# Redesigning a helical minibinder against a PadR family transcriptional regulator

The target is a PadR family transcriptional regulator from Bombilactobacillus bombi, possibly a single domain of it.

Target sequence: MKGRDVVLGLLNTKSRSGYEIKEIVEDQLAYFFDASIGMIYPTLRNLEKEGKIQKTRVYQTDKPNKNVYTITDSGKKEFAQYLKSPIAQDIYKSDCLMRLYLGTELSDKEITHLIQQELKHKQELLQHLQDSYQDWQSKGMNKRQKITLDYGIATYKAAINALESAKQDLQP

The binder is an 80-residue, mostly helical minibinder.

Starting design: SLEEEAFAFAFKVFEKMPKKMPDIDNPPELKKEFIKALYKNAKNDDELELVDILLKDDGFGDMLDDAFYHYMLALEKRKQ

Folding the sequences together gives this model.
Amino acid sequence: MKGRDVVLGLLNTKSRSGYEIKEIVEDQLAYFFDASIGMIYPTLRNLEKEGKIQKTRVYQTDKPNKNVYTITDSGKKEFAQYLKSPIAQDIYKSDCLMRLYLGTELSDKEITHLIQQELKHKQELLQHLQDSYQDWQSKGMNKRQKITLDYGIATYKAAINALESAKQDLQP
Amino acid sequence: SLEEEAFAFAFKVFEKMPKKMPDIDNPPELKKEFIKALYKNAKNDDELELVDILLKDDGFGDMLDDAFYHYMLALEKRKQ
Repeated sequence: MKGRDVVLGLLNTKSRSGYEIKEIVEDQLAYFFDASIGMIYPTLRNLEKEGKIQKTRVYQTDKPNKNVYTITDSGKKEFAQYLKSPIAQDIYKSDCLMRLYLGTELSDKEITHLIQQELKHKQELLQHLQDSYQDWQSKGMNKRQKITLDYGIATYKAAINALESAKQDLQP
Repeated sequence: SLEEEAFAFAFKVFEKMPKKMPDIDNPPELKKEFIKALYKNAKNDDELELVDILLKDDGFGDMLDDAFYHYMLALEKRKQ
């Protein structure tokens, strides 16, 4: 999966500005897509140059111009080819788990602090998904999108439960 | 890439600005203030290079237009 696949997929559903694409990636895809939002405008430029998308500029008086991107037939074909391609393996990296595994120099107190920091982070991520759930549902979230959200919520809850158990085991 | 890093830097600076600029209603002035903020937030030569890359990139103008369009739309909604 490449950043261009995500951009084409989002434009395949409807025309959007680059900023709307950035917001969707940050707010709705971040829990399973490690996105550098810095990729969005370079990707849009390259896709436009390749004829995969078309930019429509709406000129405005006393307001910034509005740029709307629309997928072309060539762009739709590329996205369809991506969907038929073999699924790539997930990439998982956890700095917290790596330090727990390798950090023999860390005291129990330092380990407890690491676990507490990771718990707070996971709880914030879970809360964000749960707060967004009703908003996305009211906007017509389909059954397949619900699967991705349910998966994310379940994954964060499992991580929190494991870290809470570890923190309890480290207490006197 | 450096281009992706430059745009990530621009978004980071932009996310800080709406809290600082809610009283500016003029699009040319907003773009001017954003360019000033890019230089202010570039803490070293590497980040200054990212600003230079942004100013030369054709997509930077598009990013600015889109981002400030949504900012101004949100500001108008709050005034109602």

The structures and binding effects described here were all computed; none was measured.

The target site combines three kinds of surface. Its helices offer Tyr19, Tyr41 and Pro42 for packing, with Lys22, Glu23, Glu26, Arg45, Glu48 and Lys49 adding charge. Its strands contribute Lys55, Arg57, Lys66, Asn67 and Tyr69, and a loop from Gln60 to Asn65 forms one edge. The binder meets this surface mainly with helices 1 and 4, helped by Pro27 on helix 2 and Asp57 in a loop. Each variant below was built on the template, meaning the best design up to that point.

## 1. A8S

Ala8 sits on helix 1 of the binder, where it made only slight contact with the target's Ser36 and Gly38. The mutation adds a small hydroxyl group. This variant was predicted to bind more weakly, so the template was kept. The model did not place the serine reliably, so its contacts cannot be read, and those of Ala8 are too slight to explain the drop.

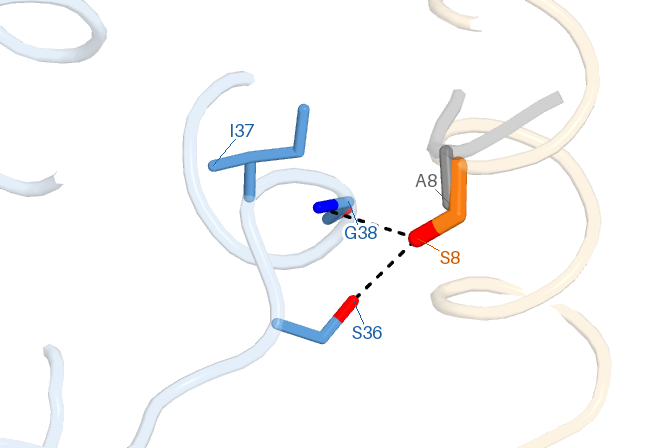
Close-up of A8S, with the old side chain in gray, the new one in orange and target residues Ser36, Ile37 and Gly38 in blue. The close-ups each come from a single predicted structure, whose polar contacts are dashed; only those that persist from model to model count as bonds in the text.

## 2. F11H/E15T/D65E

Phe11, on helix 1, packed against the target's Tyr19, Lys22, Ile37 and Tyr41. One turn on, Glu15 paired with Lys22 but lay near the like-charged Glu26. Asp65, on helix 4, packed on Asn65. The triple variant scored below the template, which stayed in place. With no dependable pose, the new contacts are unknown. Histidine is smaller and more polar than phenylalanine, and threonine cannot pair with Lys22, so either change may have hurt; the three effects cannot be separated.

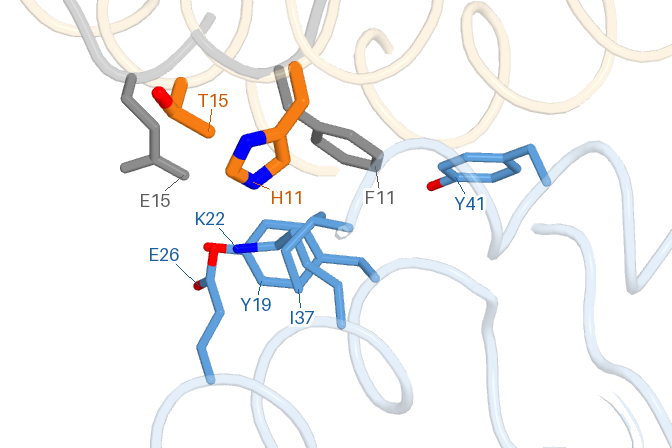
Close-up of F11H and E15T, with target residues Tyr19, Lys22, Glu26, Ile37 and Tyr41.

## 3. E4K

Glu4 lies near the start of helix 1 and packed on the target's Gly38 and Met39. Lysine reverses its charge and lengthens the side chain. The mutation was expected to reduce affinity, and the template did not change. The lysine's position could not be modelled with confidence. Glu4 had no charge pairing of its own here, so the contacts do not fully explain the loss.

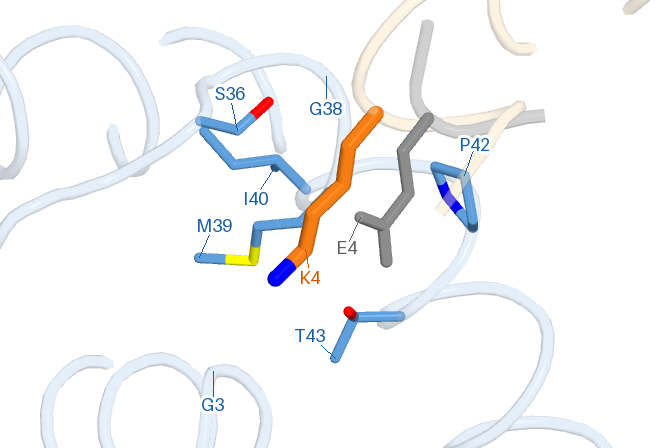
Close-up of E4K, laid onto the earlier design's pose, with target residues including Gly38, Met39 and Pro42.

## 4. D62K

Asp62, on helix 4, formed salt bridges with the target's Lys55 and Arg57 and also packed on Tyr41 and Lys55. Predicted affinity fell with lysine here, and the template was retained. Although the new pose was unreliable, charge offers a likely reason: a positive side chain would face two positive target residues, replacing attraction with repulsion.

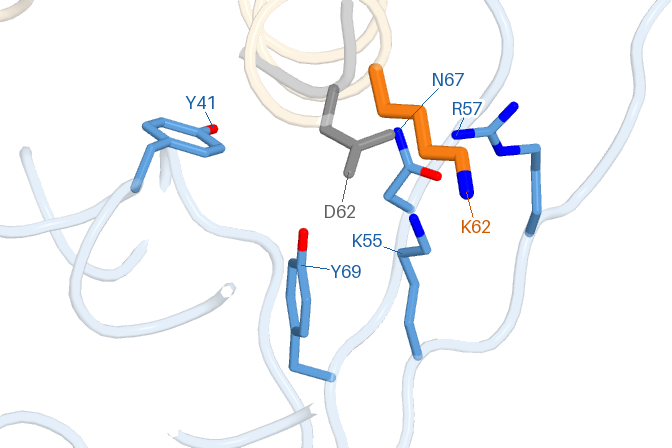
Close-up of D62K, laid onto the earlier design's pose, with target residues Tyr41, Lys55, Arg57, Asn67 and Tyr69.

## 5. E3Y/A8Y/A67Y

This variant placed three tyrosines at the interface. Glu3 had formed a salt bridge with the target's Arg45, Ala8 had made slight contact with Ser36 and Gly38, and Ala67, on helix 4, had packed on Tyr19. The combination was predicted to bind more weakly than the template, which carried on unchanged. No trustworthy set of new contacts emerged. Losing the negative charge opposite Arg45 and crowding two alanine sites are both plausible causes, but the variant does not tell them apart.

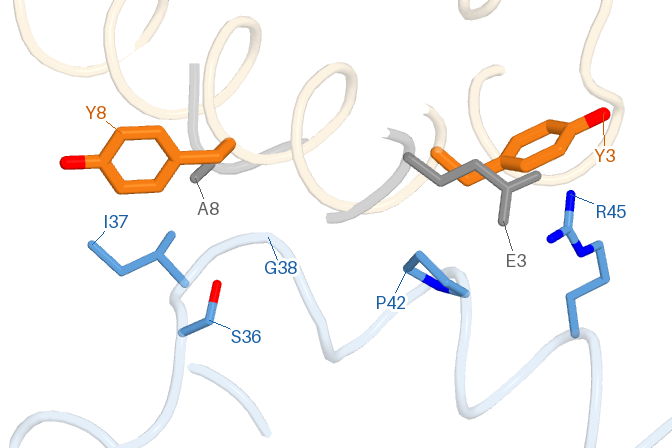
Close-up of E3Y and A8Y, with target residues Ser36, Ile37, Gly38, Pro42 and Arg45.

## 6. F7W/A8M/F11H

All three mutations fall on helix 1. Phe7 packed on the target's Gly38, Tyr41 and Pro42; Ala8 lay lightly against Ser36 and Gly38; Phe11 covered Tyr19, Lys22, Ile37 and Tyr41. The variant scored below the template, so none of the mutations was kept. The binder's placement was again uncertain. Two larger side chains and a more polar one may have disturbed a closely packed face, though their shares in the loss are unknown.

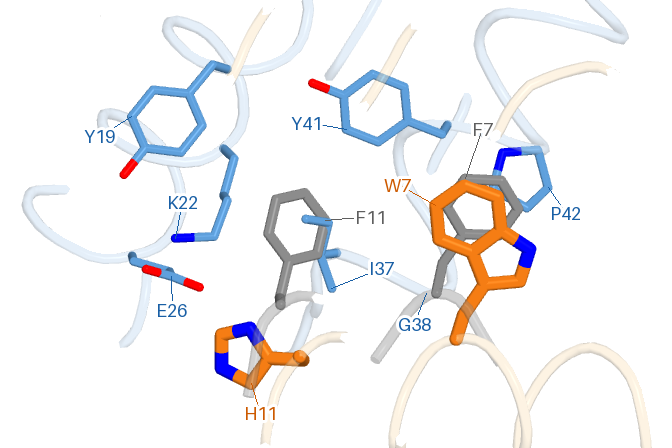
Close-up of F7W and F11H, with target residues including Tyr19, Ile37, Gly38, Tyr41 and Pro42.

## 7. F7M/G59L/D62P/E76T

Phe7 was part of the packing around the target's Tyr41 and Pro42. On helix 4, Gly59 came close to Tyr41, Asp62 paired with Lys55 and Arg57, and Glu76 paired with Lys63. With all four replaced, the variant was expected to bind less tightly, and the template stood. Its contacts could not be resolved. Proline and threonine both remove a negative charge that had a positive partner, and proline also tends to disrupt a helix. Either effect could contribute.

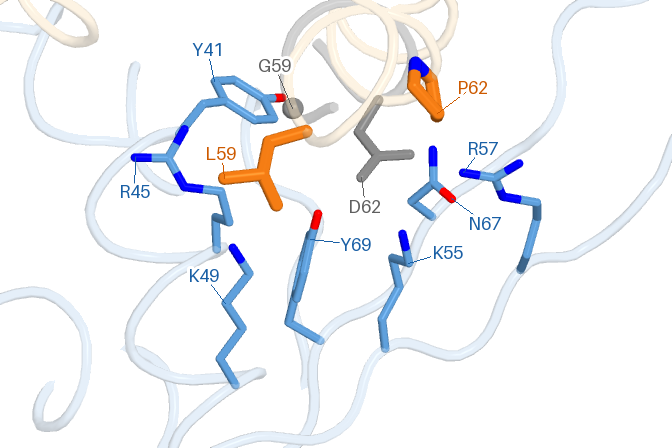
Close-up of D62P and G59L, laid onto the earlier design's pose, with target residues including Tyr41, Arg45, Lys55 and Arg57.

## 8. D66A

Asp66, on helix 4, hydrogen-bonded to the target's Tyr41 and Asn67 and to the backbone of Gly18 and Asn67. Alanine keeps the helix but removes the carboxylate. Predicted affinity fell, and the template remained as it was. The variant's pose was not reliable, but the likely reason is simple: alanine's side chain cannot form any of those hydrogen bonds.

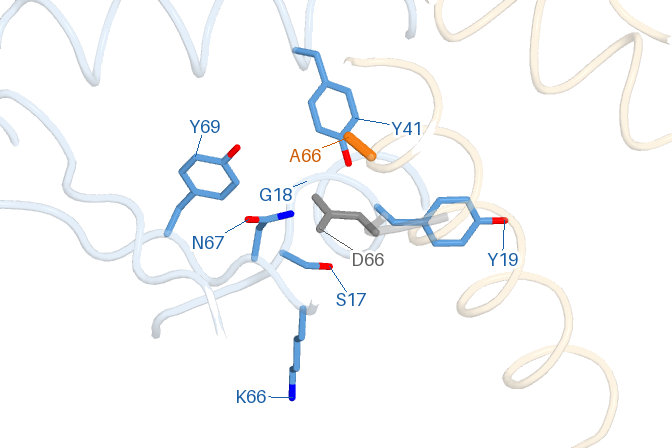
Close-up of D66A, laid onto the earlier design's pose, with target residues including Gly18, Tyr41 and Asn67.

## 9. G59A/M63F/D65E

These mutations line helix 4. Gly59 made slight contact with the target's Tyr41, Met63 packed on Tyr41, and Asp65 packed on Asn65. The variant was predicted to bind far more tightly and became the new template. Ala59 now packed on Tyr41 and Arg45, Phe63 kept its place on Tyr41, and Glu65 formed a salt bridge with Arg57 and a hydrogen bond with Asn67. Elsewhere, the binder's Asp58 gained a salt bridge with Arg45, while Pro27 lost Lys63 and Pro64, and Glu76 lost Lys63. The longer acid reaching Arg57 is one likely contributor, but the gain belongs to the set.

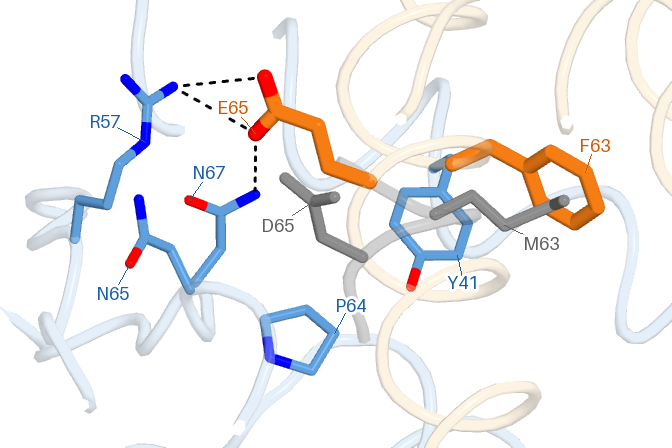
Close-up of D65E and M63F, with target residues Tyr41, Arg57, Pro64, Asn65 and Asn67.

## 10. A67L

In the new template, Ala67 on helix 4 no longer had a steady contact with the target. Leucine offers a larger, greasy side chain at the same point. Predicted affinity rose, and the mutation was carried forward. Leu67 packed on the target's Tyr19, probably burying more nonpolar surface. Glu65 also gained contacts with Asn65, and Glu76 regained its salt bridge with Lys63. In exchange, Phe11 lost Tyr19, Asp62 lost its packing on Tyr41, and Tyr69 lost Pro64.

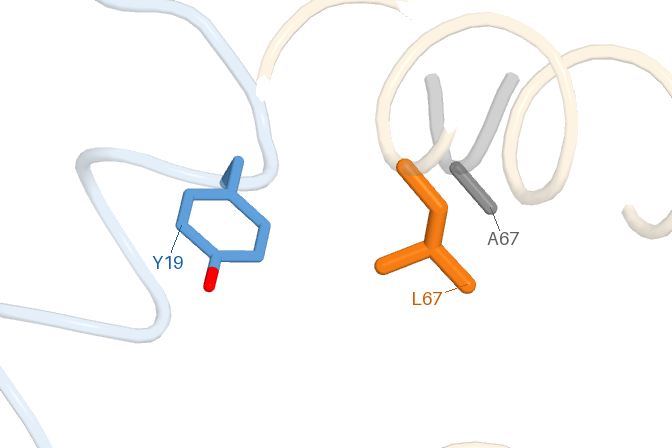
Close-up of A67L, with target residue Tyr19.

## 11. A8D/P27M/L30F/F68A

Ala8 still had only slight contact with the target's Ser36 and Gly38. Pro27 and Leu30, both on helix 2, had no steady target contact, and Phe68 on helix 4 packed on Pro64. Together the four mutations were expected to enhance affinity, and this variant became the template. Asp8 hydrogen-bonded to Ser36 and to the backbone of Gly38, Met27 packed on Pro64, and Ala68 kept its contact there. Phe30 still touched nothing on the target, while Phe14 regained Tyr19. The new polar contacts of Asp8 probably helped, though no single mutation can be credited.

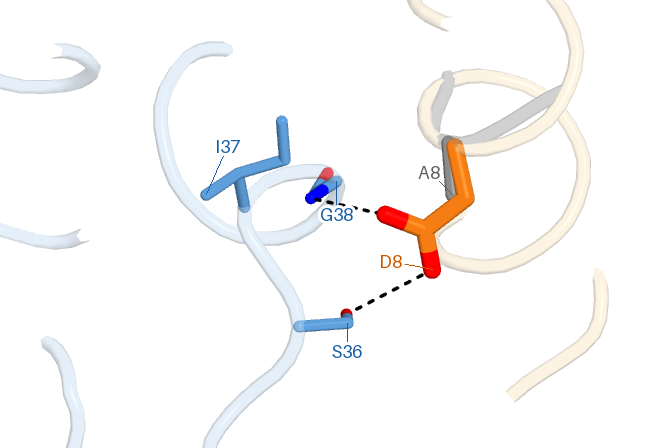
Close-up of A8D, with target residues Ser36, Ile37 and Gly38.

## 12. F7M/D62E/D66I/Y69E

Phe7 packed on the target's Gly38, Tyr41 and Pro42. Asp62 now paired with Lys55 while lying near the like-charged Glu48. Asp66 hydrogen-bonded to Tyr41 and Asn67, and Tyr69 packed on Lys66. This variant scored far below the template, which was kept. The prediction gave no firm new contacts. Isoleucine's side chain cannot replace the hydrogen bonds of Asp66, which may explain part of the large loss.

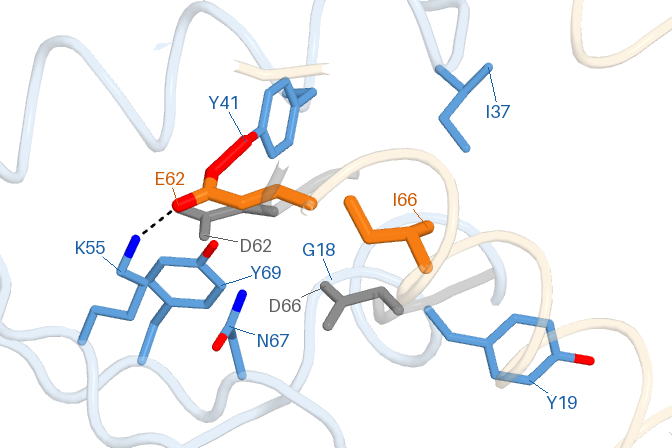
Close-up of D62E and D66I, with target residues including Tyr41, Lys55 and Asn67.

## 13. E4L/A59L/D66Y/H70F

Glu4 packed on the target's Gly38 and Met39, and Ala59 on Tyr41 and Arg45. Asp66 hydrogen-bonded to Tyr41 and Asn67, while His70 both packed on Tyr19 and hydrogen-bonded to it. A large drop in affinity was predicted, leaving the template unchanged. No contacts could be assigned with confidence. All four replacements are uncharged and bulky, so lost polar contacts and crowding are both possible causes.

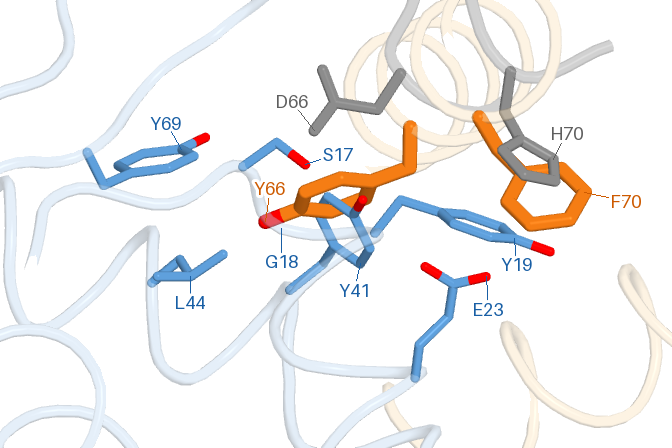
Close-up of D66Y and H70F, laid onto the earlier design's pose, with target residues including Gly18, Tyr19 and Tyr41.

## 14. Y69G

Tyr69, on helix 4, packed on the target's Lys66. Glycine removes the entire side chain. This single mutation was predicted to weaken binding greatly, and the template was retained. Here the pose could be read: Gly69 only grazed Pro64, Met27 lost Pro64, and Glu65 lost its contacts with Asn65. Asp66 gained a hydrogen bond to the backbone of Gly18, evidently too little to compensate. The missing aromatic surface is the likeliest cause, and glycine's flexibility within a helix may add to it.

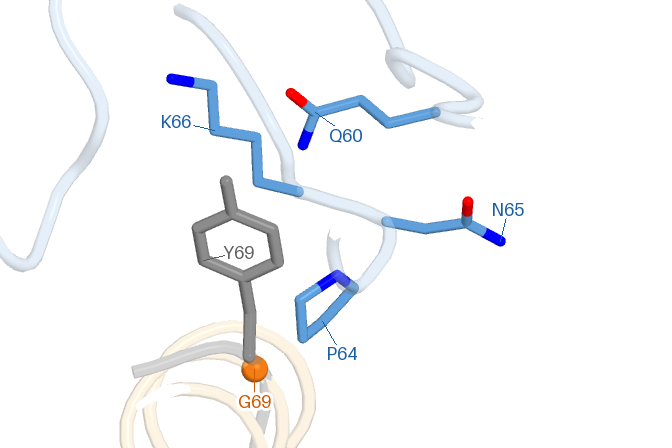
Close-up of Y69G, with target residues Gln60, Pro64, Asn65 and Lys66.

## 15. E15V/D62K/D66Y/L67F

Glu15 now lay near the target's Glu26 without a salt bridge. Asp62 paired with Lys55, Asp66 hydrogen-bonded to Tyr41 and Asn67, and Leu67 packed on Tyr19. The variant was expected to bind far more weakly, so the template held. Its interface was not predicted reliably. Lysine at position 62 would again put like charges together near Lys55, a probable contributor among four changes.

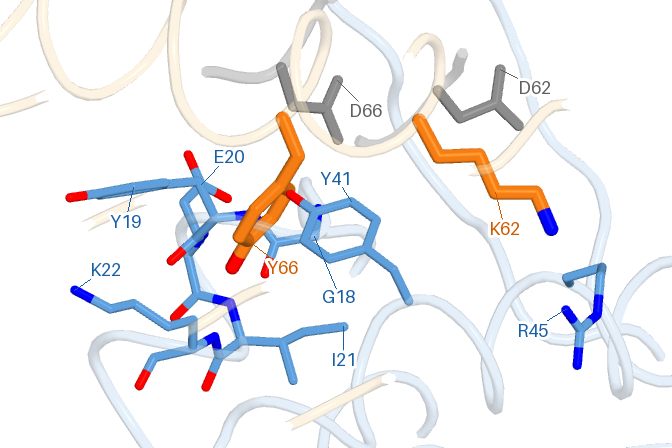
Close-up of D62K and D66Y, laid onto the earlier design's pose, with target residues including Gly18, Tyr19, Tyr41 and Arg45.

## 16. E4R/D8M/F63L/L67I

Glu4 packed on the target's Gly38 and Met39, and Asp8 hydrogen-bonded to Ser36 and the backbone of Gly38. On helix 4, Phe63 packed on Tyr41 and Leu67 on Tyr19. Predicted affinity fell sharply, and the template was not replaced. The new side chains could not be placed with confidence. Methionine's side chain cannot make the hydrogen bonds of Asp8, and leucine lacks phenylalanine's aromatic ring; either may matter.

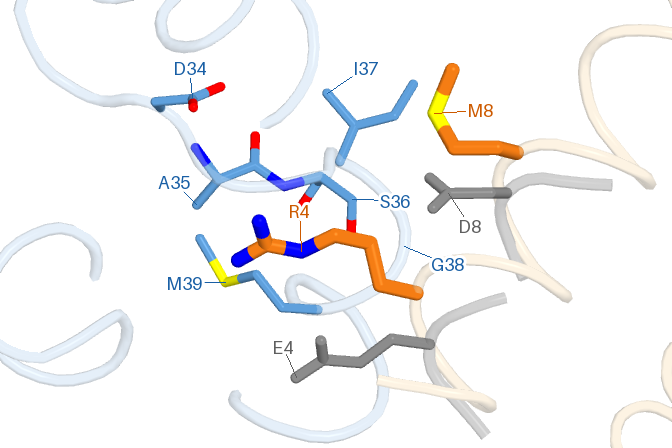
Close-up of E4R and D8M, laid onto the earlier design's pose, with target residues including Ser36, Gly38 and Met39.

## The final design

The best design was therefore the variant from trial 11, which carries G59A/M63F/D65E, A67L and A8D/P27M/L30F/F68A. It was predicted to bind far more tightly than the starting design, through a confidently modelled interface.

Final design: SLEEEAFDFAFKVFEKMPKKMPDIDNMPEFKKEFIKALYKNAKNDDELELVDILLKDDAFGDFLEDLAYHYMLALEKRKQ

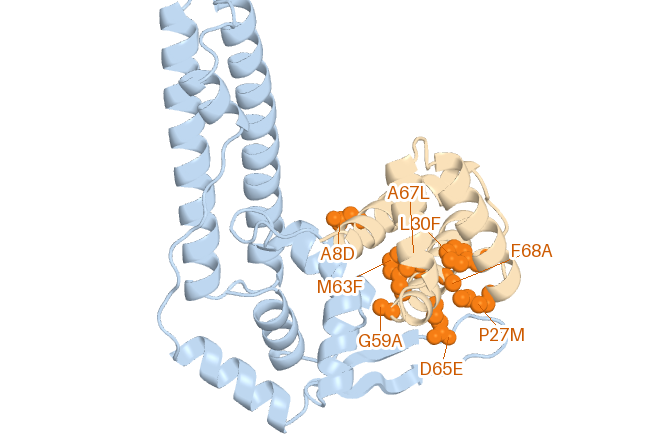
The whole final complex, with the target in pale blue, the binder in pale orange and the side chains that differ from the start as orange spheres.

## What this target wants from a binder

The predictions favor a helix 4 that combines acids with nonpolar side chains. Asp62 faces the target's Lys55, and lysine there was unfavorable even alone. Asp66 serves Tyr41 and Asn67; alanine alone lowered the prediction, and isoleucine and tyrosine appeared only in losing combinations. Glu65 can reach Arg57 and Asn67, but D65E occurred in both a losing and a winning set, so its own value is unsettled.

Nonpolar side chains suit the surfaces around Tyr19 and Tyr41. Leucine at position 67 is the clearest case, since it helped alone, while tyrosine, phenylalanine and isoleucine there came only in losing sets. Phe63 and the small Ala59 arrived together in a strong gain. Tyr69 should stay aromatic, as glycine alone was very costly.

On helix 1, the predictions favor keeping Phe7 and Phe11, though every replacement was tested in company. Glu4 also seems worth keeping, since lysine alone was unfavorable. At position 8, aspartate can hydrogen-bond to Ser36 and Gly38, whereas serine alone did not help; aspartate's benefit was never isolated.

What to avoid, then, is positive charge facing Lys55, loss of the acid at position 66, and loss of the aromatic ring at position 69. Bulk near Tyr41 at position 59 also looks risky, though leucine was tried there only alongside other changes.